# Nanobody substitutions against a Pseudomonas histidine phosphatase family protein

Target, a histidine phosphatase family protein from Pseudomonas: MPIRLSFICHARTEAQRLGRFPQDEPAESKSLEKAGQLATVLKKPVRILCAPETRTLQTAHALGSEIEIVPALEEYDFGDWRGQSLSDLQESTPQALADWLSNPYAAPHHGESVQDLCLRVGAWLDEFREEGHFAVVTHPFVIRAAILHALAASTASFNLIDIEPLAVVDLRFNERWRLRF

Starting nanobody binder (both chains are numbered sequentially): QVQLQESGGGLVQAGGSLRLSCAASGRTLSDLHIGWFRQAPGKEREFVAAVRGYSGKTYYADSVKGRFTISRDNAKNTVFLQMNSLKPEDTAVYYCAGVIIANGLRSPDTYDYWGKGTQVTVSS

Backbone model:
């Protein structure tokens, strides 16, 4: 049962540029223009799956018009840290930040742990049963979780993966998930 | 268009149990994050428990951990709050709240949809 998921990181936001944890902010217009150019690289019409946030919806609409919202692809729940800057957290609660960065089970912000995220993304991947090629517009942390699942990698590797805006990551399923460059 | 309706409140003696229900309409539970909040007279509305839509991950306030359990019946599109070992301090109006897109489920400001509330009174 061949499946191809082209994971696409949402277009760049001001929060990313300013080093803040996300809220439901829109993507920057210049980055959305680049997303439109990405649509020409996709060789045929693909079905579009999209996380529910504003920034992912805007990115998905730059790729095509028929979009299915998938709640499982939603952003990592940053809890109390939503909208806060990394530098402010480093100053005010440095131990909580260090714990979060080193322990995938930690949720000092009272949101999701990295382990929680990896479990829901992995479950979605293993439940996905539609043959064909899909564009999957989502968030950097969700794409990291998908990569770890495909590689059967430890959650300790989560922070070793950097996902840039509009990056494309291919996962292919034939009896098992495989990461494809 | 999402509507939430609580039921199951009432009067109970300390140490007793109640089960609150929150019936949702307009959206399936897999699309909604649902939280329970409570407000005692003269106090601010406070977080009690929440459940995420897709993953089913649960969150609890420290004051209720081990005593309260949030659960879902997706076929009935209903979220439950089982409240055991009730204390007089649990006396409040309990509100069910919902949101489709959320970060930070412990904050009441996160939620877009609210029920009318149901009174829980715990007597000594």

All structures and outcomes here are computed, so they are plausible predictions that no measurement has confirmed.

## Trial 1

Problem: Does R106->L, in the binder's CDR3 loop, leave predicted binding intact?

Solution: Yes, and it improves it. Both side chains pack against target H110, which suggests that this contact needs no charge. Elsewhere, binder R52 gains a salt bridge to target E112, and binder Y54 now packs against target W124 and hydrogen-bonds to its backbone. This variant becomes the running best.

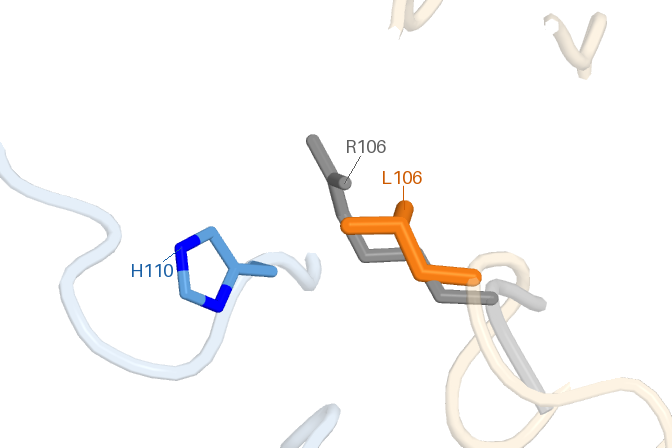
R106->L beside target H110, with the old side chain gray, the new one orange and target residues blue. The close-ups each come from a single predicted structure, whose polar contacts are dashed; the description keeps to bonds found in a majority of the models.

## Trial 2

Problem: Could you tell me whether L106->E improves the binder's predicted affinity?

Solution: No, predicted affinity drops sharply. Glutamate still lies against target H110, but binder Y54 loses its hydrogen bond to the backbone of target W124. Since leucine outperforms both arginine and glutamate, a nonpolar side chain probably suits this spot. Leucine stays.

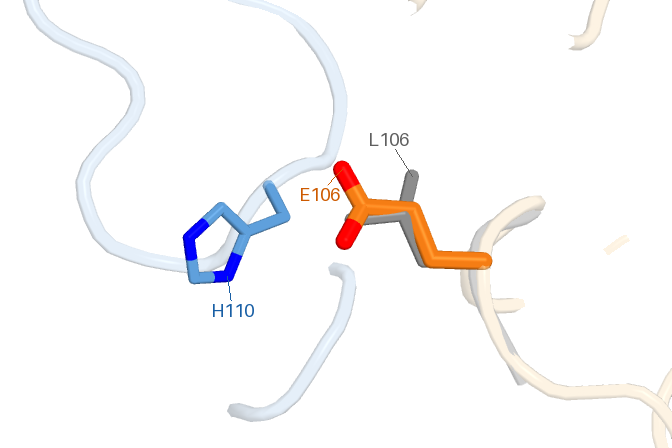
L106->E beside target H110.

## Trial 3

Problem: Would R52->K, in CDR2, be preferred over the running best?

Solution: No, the running best is predicted to bind far better. Arginine forms salt bridges with target E74, D77 and E112. Lysine keeps those to E74 and D77, but loses the E112 bridge and the packing against D77. Arginine's broad, flat tip probably spans this acidic cluster better, so it is kept.

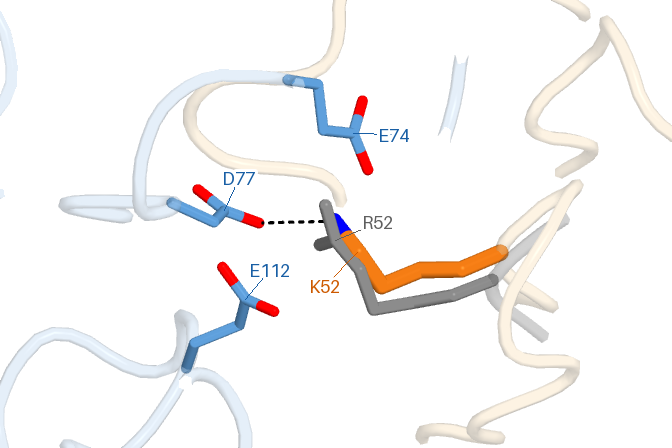
R52->K among target E74, D77 and E112.

## Trial 4

Problem: Does H33->Q, in CDR1, preserve modelled binding?

Solution: No, it impairs it severely. Histidine hydrogen-bonds to target E74, whereas the glutamine variant has no reliable placement on the target. Glutamine can also donate hydrogen bonds, so the ring's shape or rigidity may matter. Histidine remains.

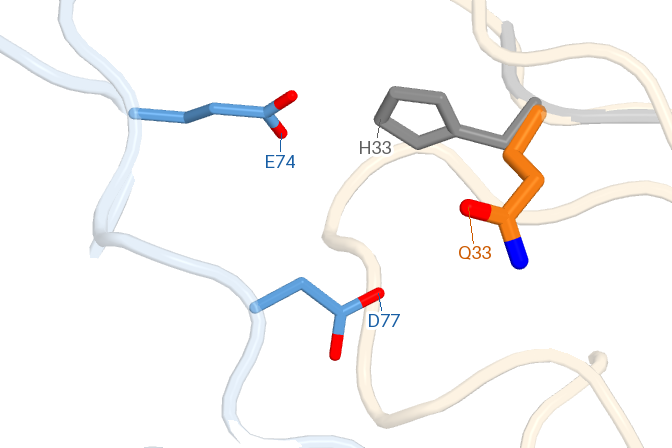
H33->Q, laid onto the earlier design's pose, with target E74 and D77.

## Trial 5

Problem: Do Y54->F in CDR2 and T110->Q in CDR3 together raise predicted affinity?

Solution: No, it falls steeply, and neither is kept. Phenylalanine retains tyrosine's packing against target A72, R120 and W124 and adds A123. Lacking a hydroxyl, it loses the hydrogen bonds to target E127 and the W124 backbone. Glutamine rests against target R82, which threonine only grazes. The lost bonds are a plausible cause, though the two effects cannot be separated.

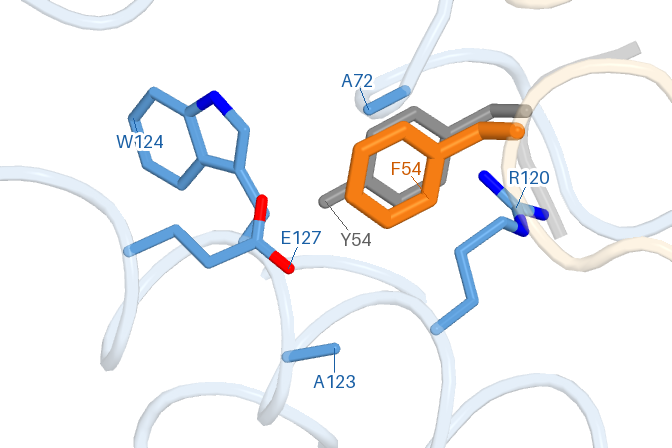
Y54->F with target A72, R120, A123, W124 and E127.

## Trial 6

Problem: Would a variant with R52->K and CDR3's L105->H engage the target better than the running best?

Solution: No, it is predicted to bind far worse and is discarded. The model cannot place it with confidence. In the running best, binder R52 bridges the acidic cluster and binder L105 just brushes target D77. Lysine is already costly alone, so histidine's share is unknown.

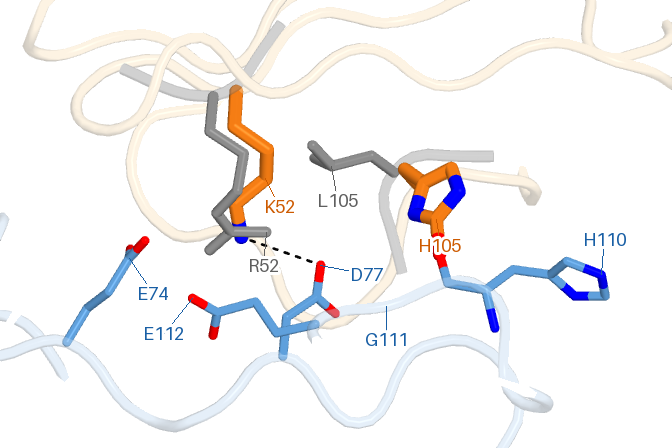
R52->K and L105->H with target E74, D77, H110, G111 and E112.

## Trial 7

Problem: Do I101->F and S107->Q, both in CDR3, leave predicted binding intact?

Solution: Yes, and they improve it greatly. Isoleucine packs against target P52 and E53, while the larger phenylalanine also reaches D24 and E74. Glutamine hydrogen-bonds to target D80 and lies against R82, which serine hardly reaches.

Nearby, binder I100 settles against target P52, binder H33 packs against target E74, and the backbone of binder A102 hydrogen-bonds to E74. Binder R52 gives up its bridges to target E74 and E112, but also escapes the like charge of target R120. A closer CDR3 fit probably explains the gain, though the credit belongs to the pair. Both substitutions join the running best.

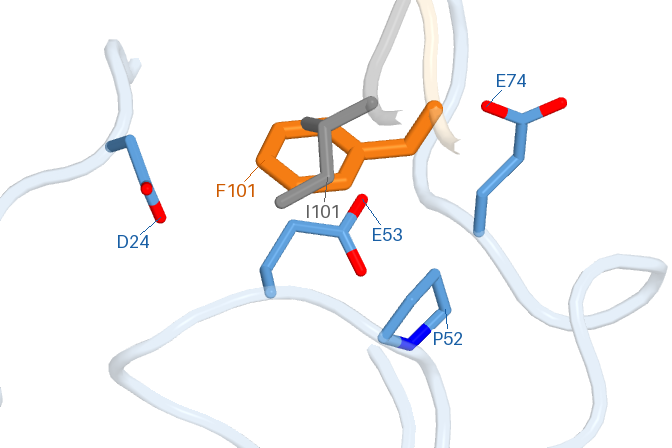
I101->F with target D24, P52, E53 and E74.

## Trial 8

Problem: Can you say whether F101->V improves predicted affinity?

Solution: No, it drops markedly. Valine touches target P52 and E53 but falls short of D24 and E74. The contacts recently gained by binder H33, I100 and A102 also disappear, even with binder Q107 present. The ring's bulk appears to help seat the loop, and phenylalanine stays.

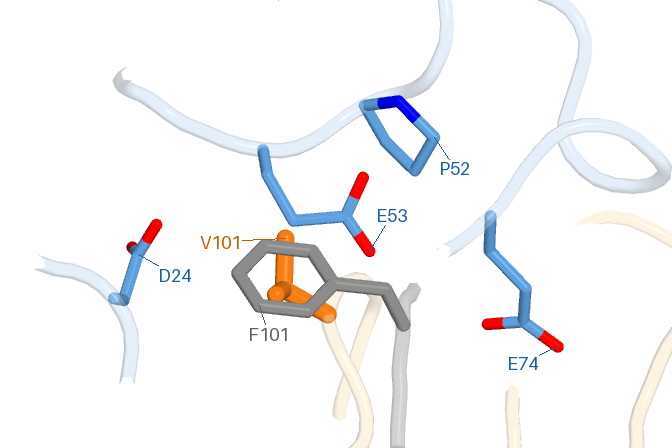
F101->V with target D24, P52, E53 and E74.

## Trial 9

Problem: Would I100->W with L106->E, both in CDR3, be preferred over the running best?

Solution: No, the running best is expected to bind much better and is retained. Its isoleucine rests on target P52 and its leucine on target H110, while the variant has no dependable pose. Tryptophan may crowd the site, but the glutamate is already harmful alone.

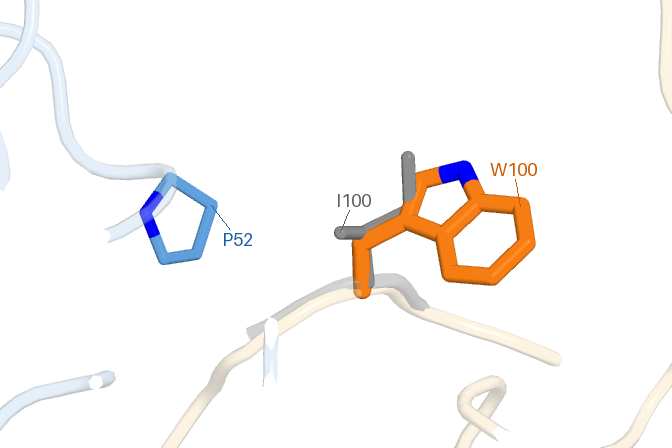
I100->W, laid onto the earlier design's pose, beside target P52.

## Trial 10

Problem: Does modelled binding survive I100->F together with N103->G in CDR3?

Solution: No, it is badly impaired, and neither is adopted. The variant's position on the target is uncertain. Asparagine hydrogen-bonds to the backbones of target P22 and F78 and packs against R82. Glycine has no side chain to do this and may loosen the loop. Phenylalanine could also fit poorly against target P52, so the cause is unresolved.

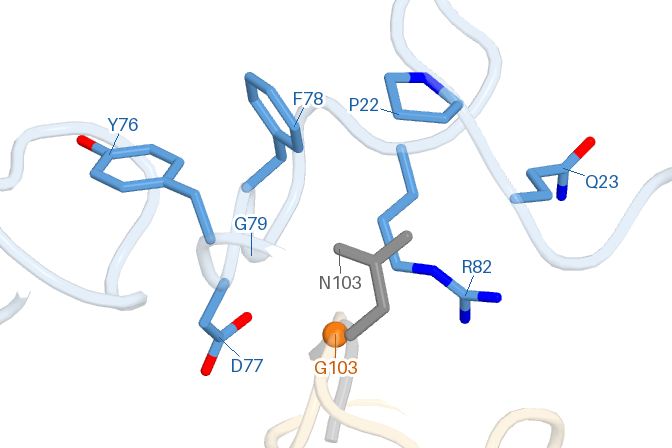
N103->G with target P22, Q23, Y76, D77, F78, G79 and R82.

## Trial 11

Problem: Does Y54->N strengthen predicted affinity?

Solution: No, it weakens it greatly. Tyrosine packs against target A72, R120, A123 and W124, and hydrogen-bonds to E127 and the W124 backbone. Asparagine trades all this for a hydrogen bond to target E74. Binder N103 and L105 lose hydrogen bonds too. A short polar group seems unable to replace a ring carrying a hydroxyl, so tyrosine remains.

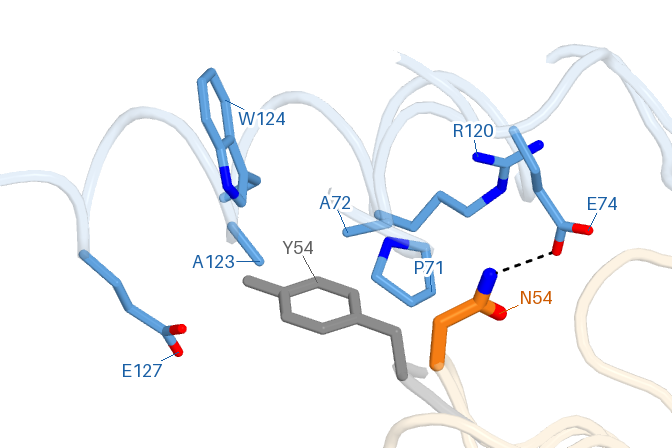
Y54->N with target P71, A72, E74, R120, A123, W124 and E127.

## Trial 12

Problem: Would I100->E with L105->H be favored over the running best?

Solution: No, the pair is predicted to bind far worse and is dropped. No convincing complex emerges. Glutamate puts a charge where isoleucine meets the nonpolar ring of target P52, which may be unfavorable. Binder L105 bonds to target D77 through its backbone, so that contact does not explain a side-chain preference. Neither effect is isolated.

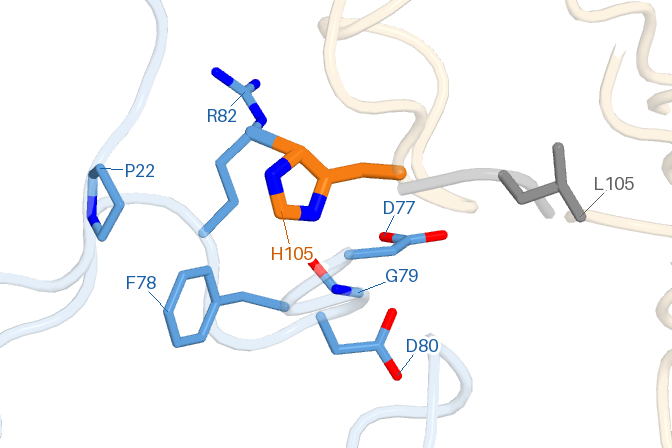
L105->H with target P22, D77, F78, G79, D80 and R82.

## Trial 13

Problem: Do Y54->R and I100->V leave predicted binding intact?

Solution: No, they reduce it heavily, and neither goes forward. Of tyrosine's contacts, arginine keeps only target A72, and its charge may be unwelcome near target R120. The shorter valine leaves target P52 and merely skims E74. Either loss could contribute.

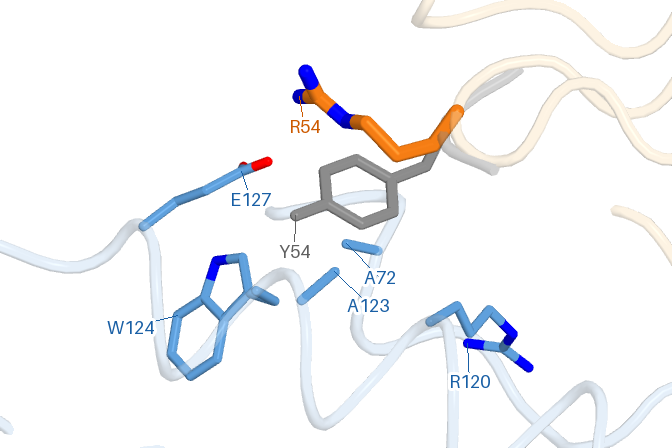
Y54->R with target A72, R120, A123, W124 and E127.

## Trial 14

Problem: Could you tell me whether D31->Q, in CDR1, improves predicted affinity?

Solution: No, it holds about steady. Both side chains pack against target P71, suggesting that the negative charge matters little here. The running best keeps aspartate.

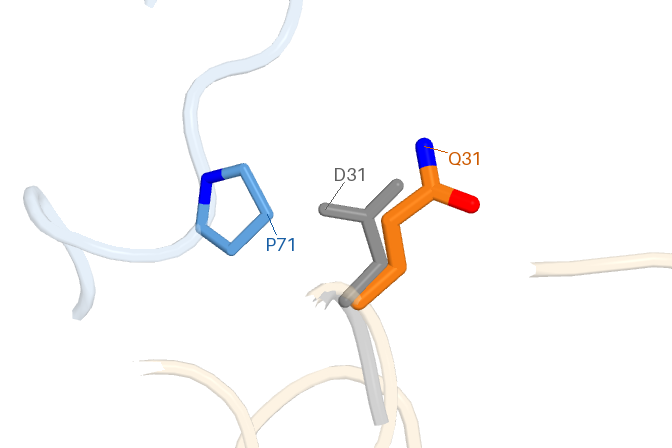
D31->Q beside target P71.

## Trial 15

Problem: Would the I100->L variant be preferred over the running best?

Solution: No, neither is predicted to bind appreciably better. Leucine matches isoleucine in size and nonpolar character and likewise rests on target P52, so the exact branching seems unimportant. Isoleucine stays.

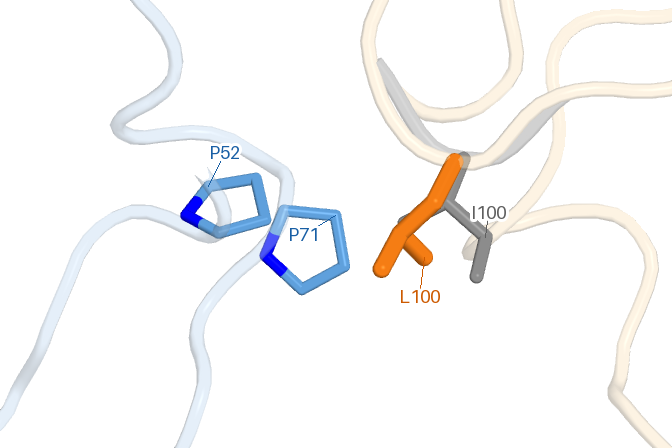
I100->L with target P52 and P71.

## Trial 16

Problem: Do R52->K and Y54->N together preserve modelled binding?

Solution: No, they impair it severely and are set aside. The model finds no trustworthy pose. Arginine bridges to target D77 and packs against E112, while tyrosine covers the surface around target R120 and W124. Each substitution is costly alone, and together they probably leave CDR2 poorly anchored.

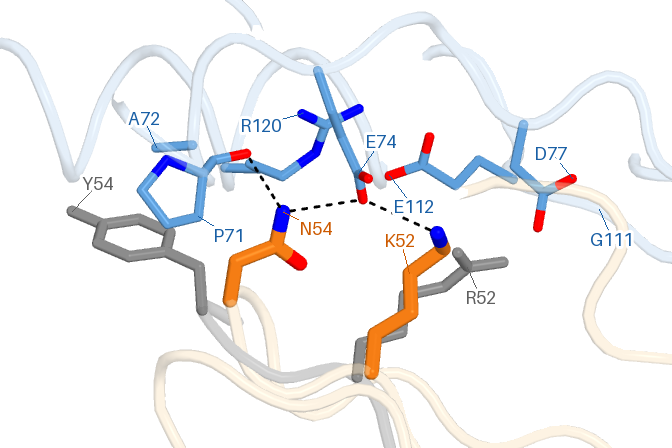
Y54->N and R52->K with target P71, A72, E74, D77, G111, E112 and R120.

## What this target wants from a binder

The best design overall comes from trial 7 and carries R106->L, I101->F and S107->Q. It is predicted to bind far better than the starting nanobody, with a confidently modelled interface.

Final sequence: QVQLQESGGGLVQAGGSLRLSCAASGRTLSDLHIGWFRQAPGKEREFVAAVRGYSGKTYYADSVKGRFTISRDNAKNTVFLQMNSLKPEDTAVYYCAGVIFANGLLQPDTYDYWGKGTQVTVSS

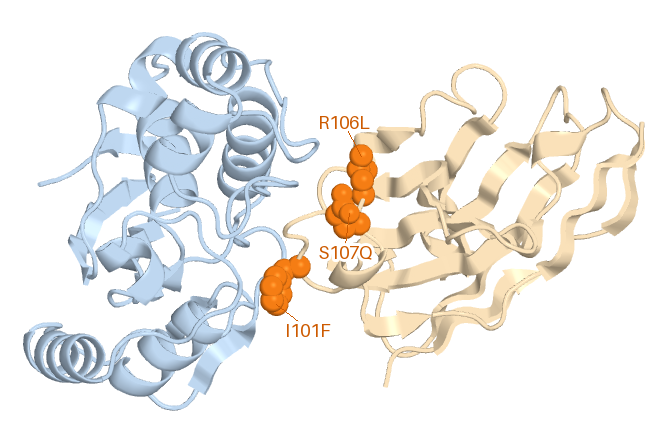
The whole final complex, with the target pale blue, the binder pale orange and side chains that differ from the start as orange spheres.

In CDR1 and CDR2, the predictions favor histidine at binder position 33 against target E74, arginine at 52 beside target D77 and E112, and tyrosine at 54 reaching target W124 and E127. Binder K57 pairs with target D116, though no trial varies it. Binder position 31 accepts aspartate or glutamine.

In CDR3, they favor a medium-sized aliphatic side chain at 100 against target P52, a large aromatic ring at 101 spanning target D24, P52, E53 and E74, and leucine at 106 against target H110. Binder N103 and Q107 supply hydrogen bonds along the target loop from F78 to R82, though neither is varied alone.

The predictions argue against glutamine at binder position 33, lysine at 52, asparagine at 54, valine at 101 and either charge tried at 106. Other unfavorable substitutions appear only in pairs, so their individual costs remain uncertain.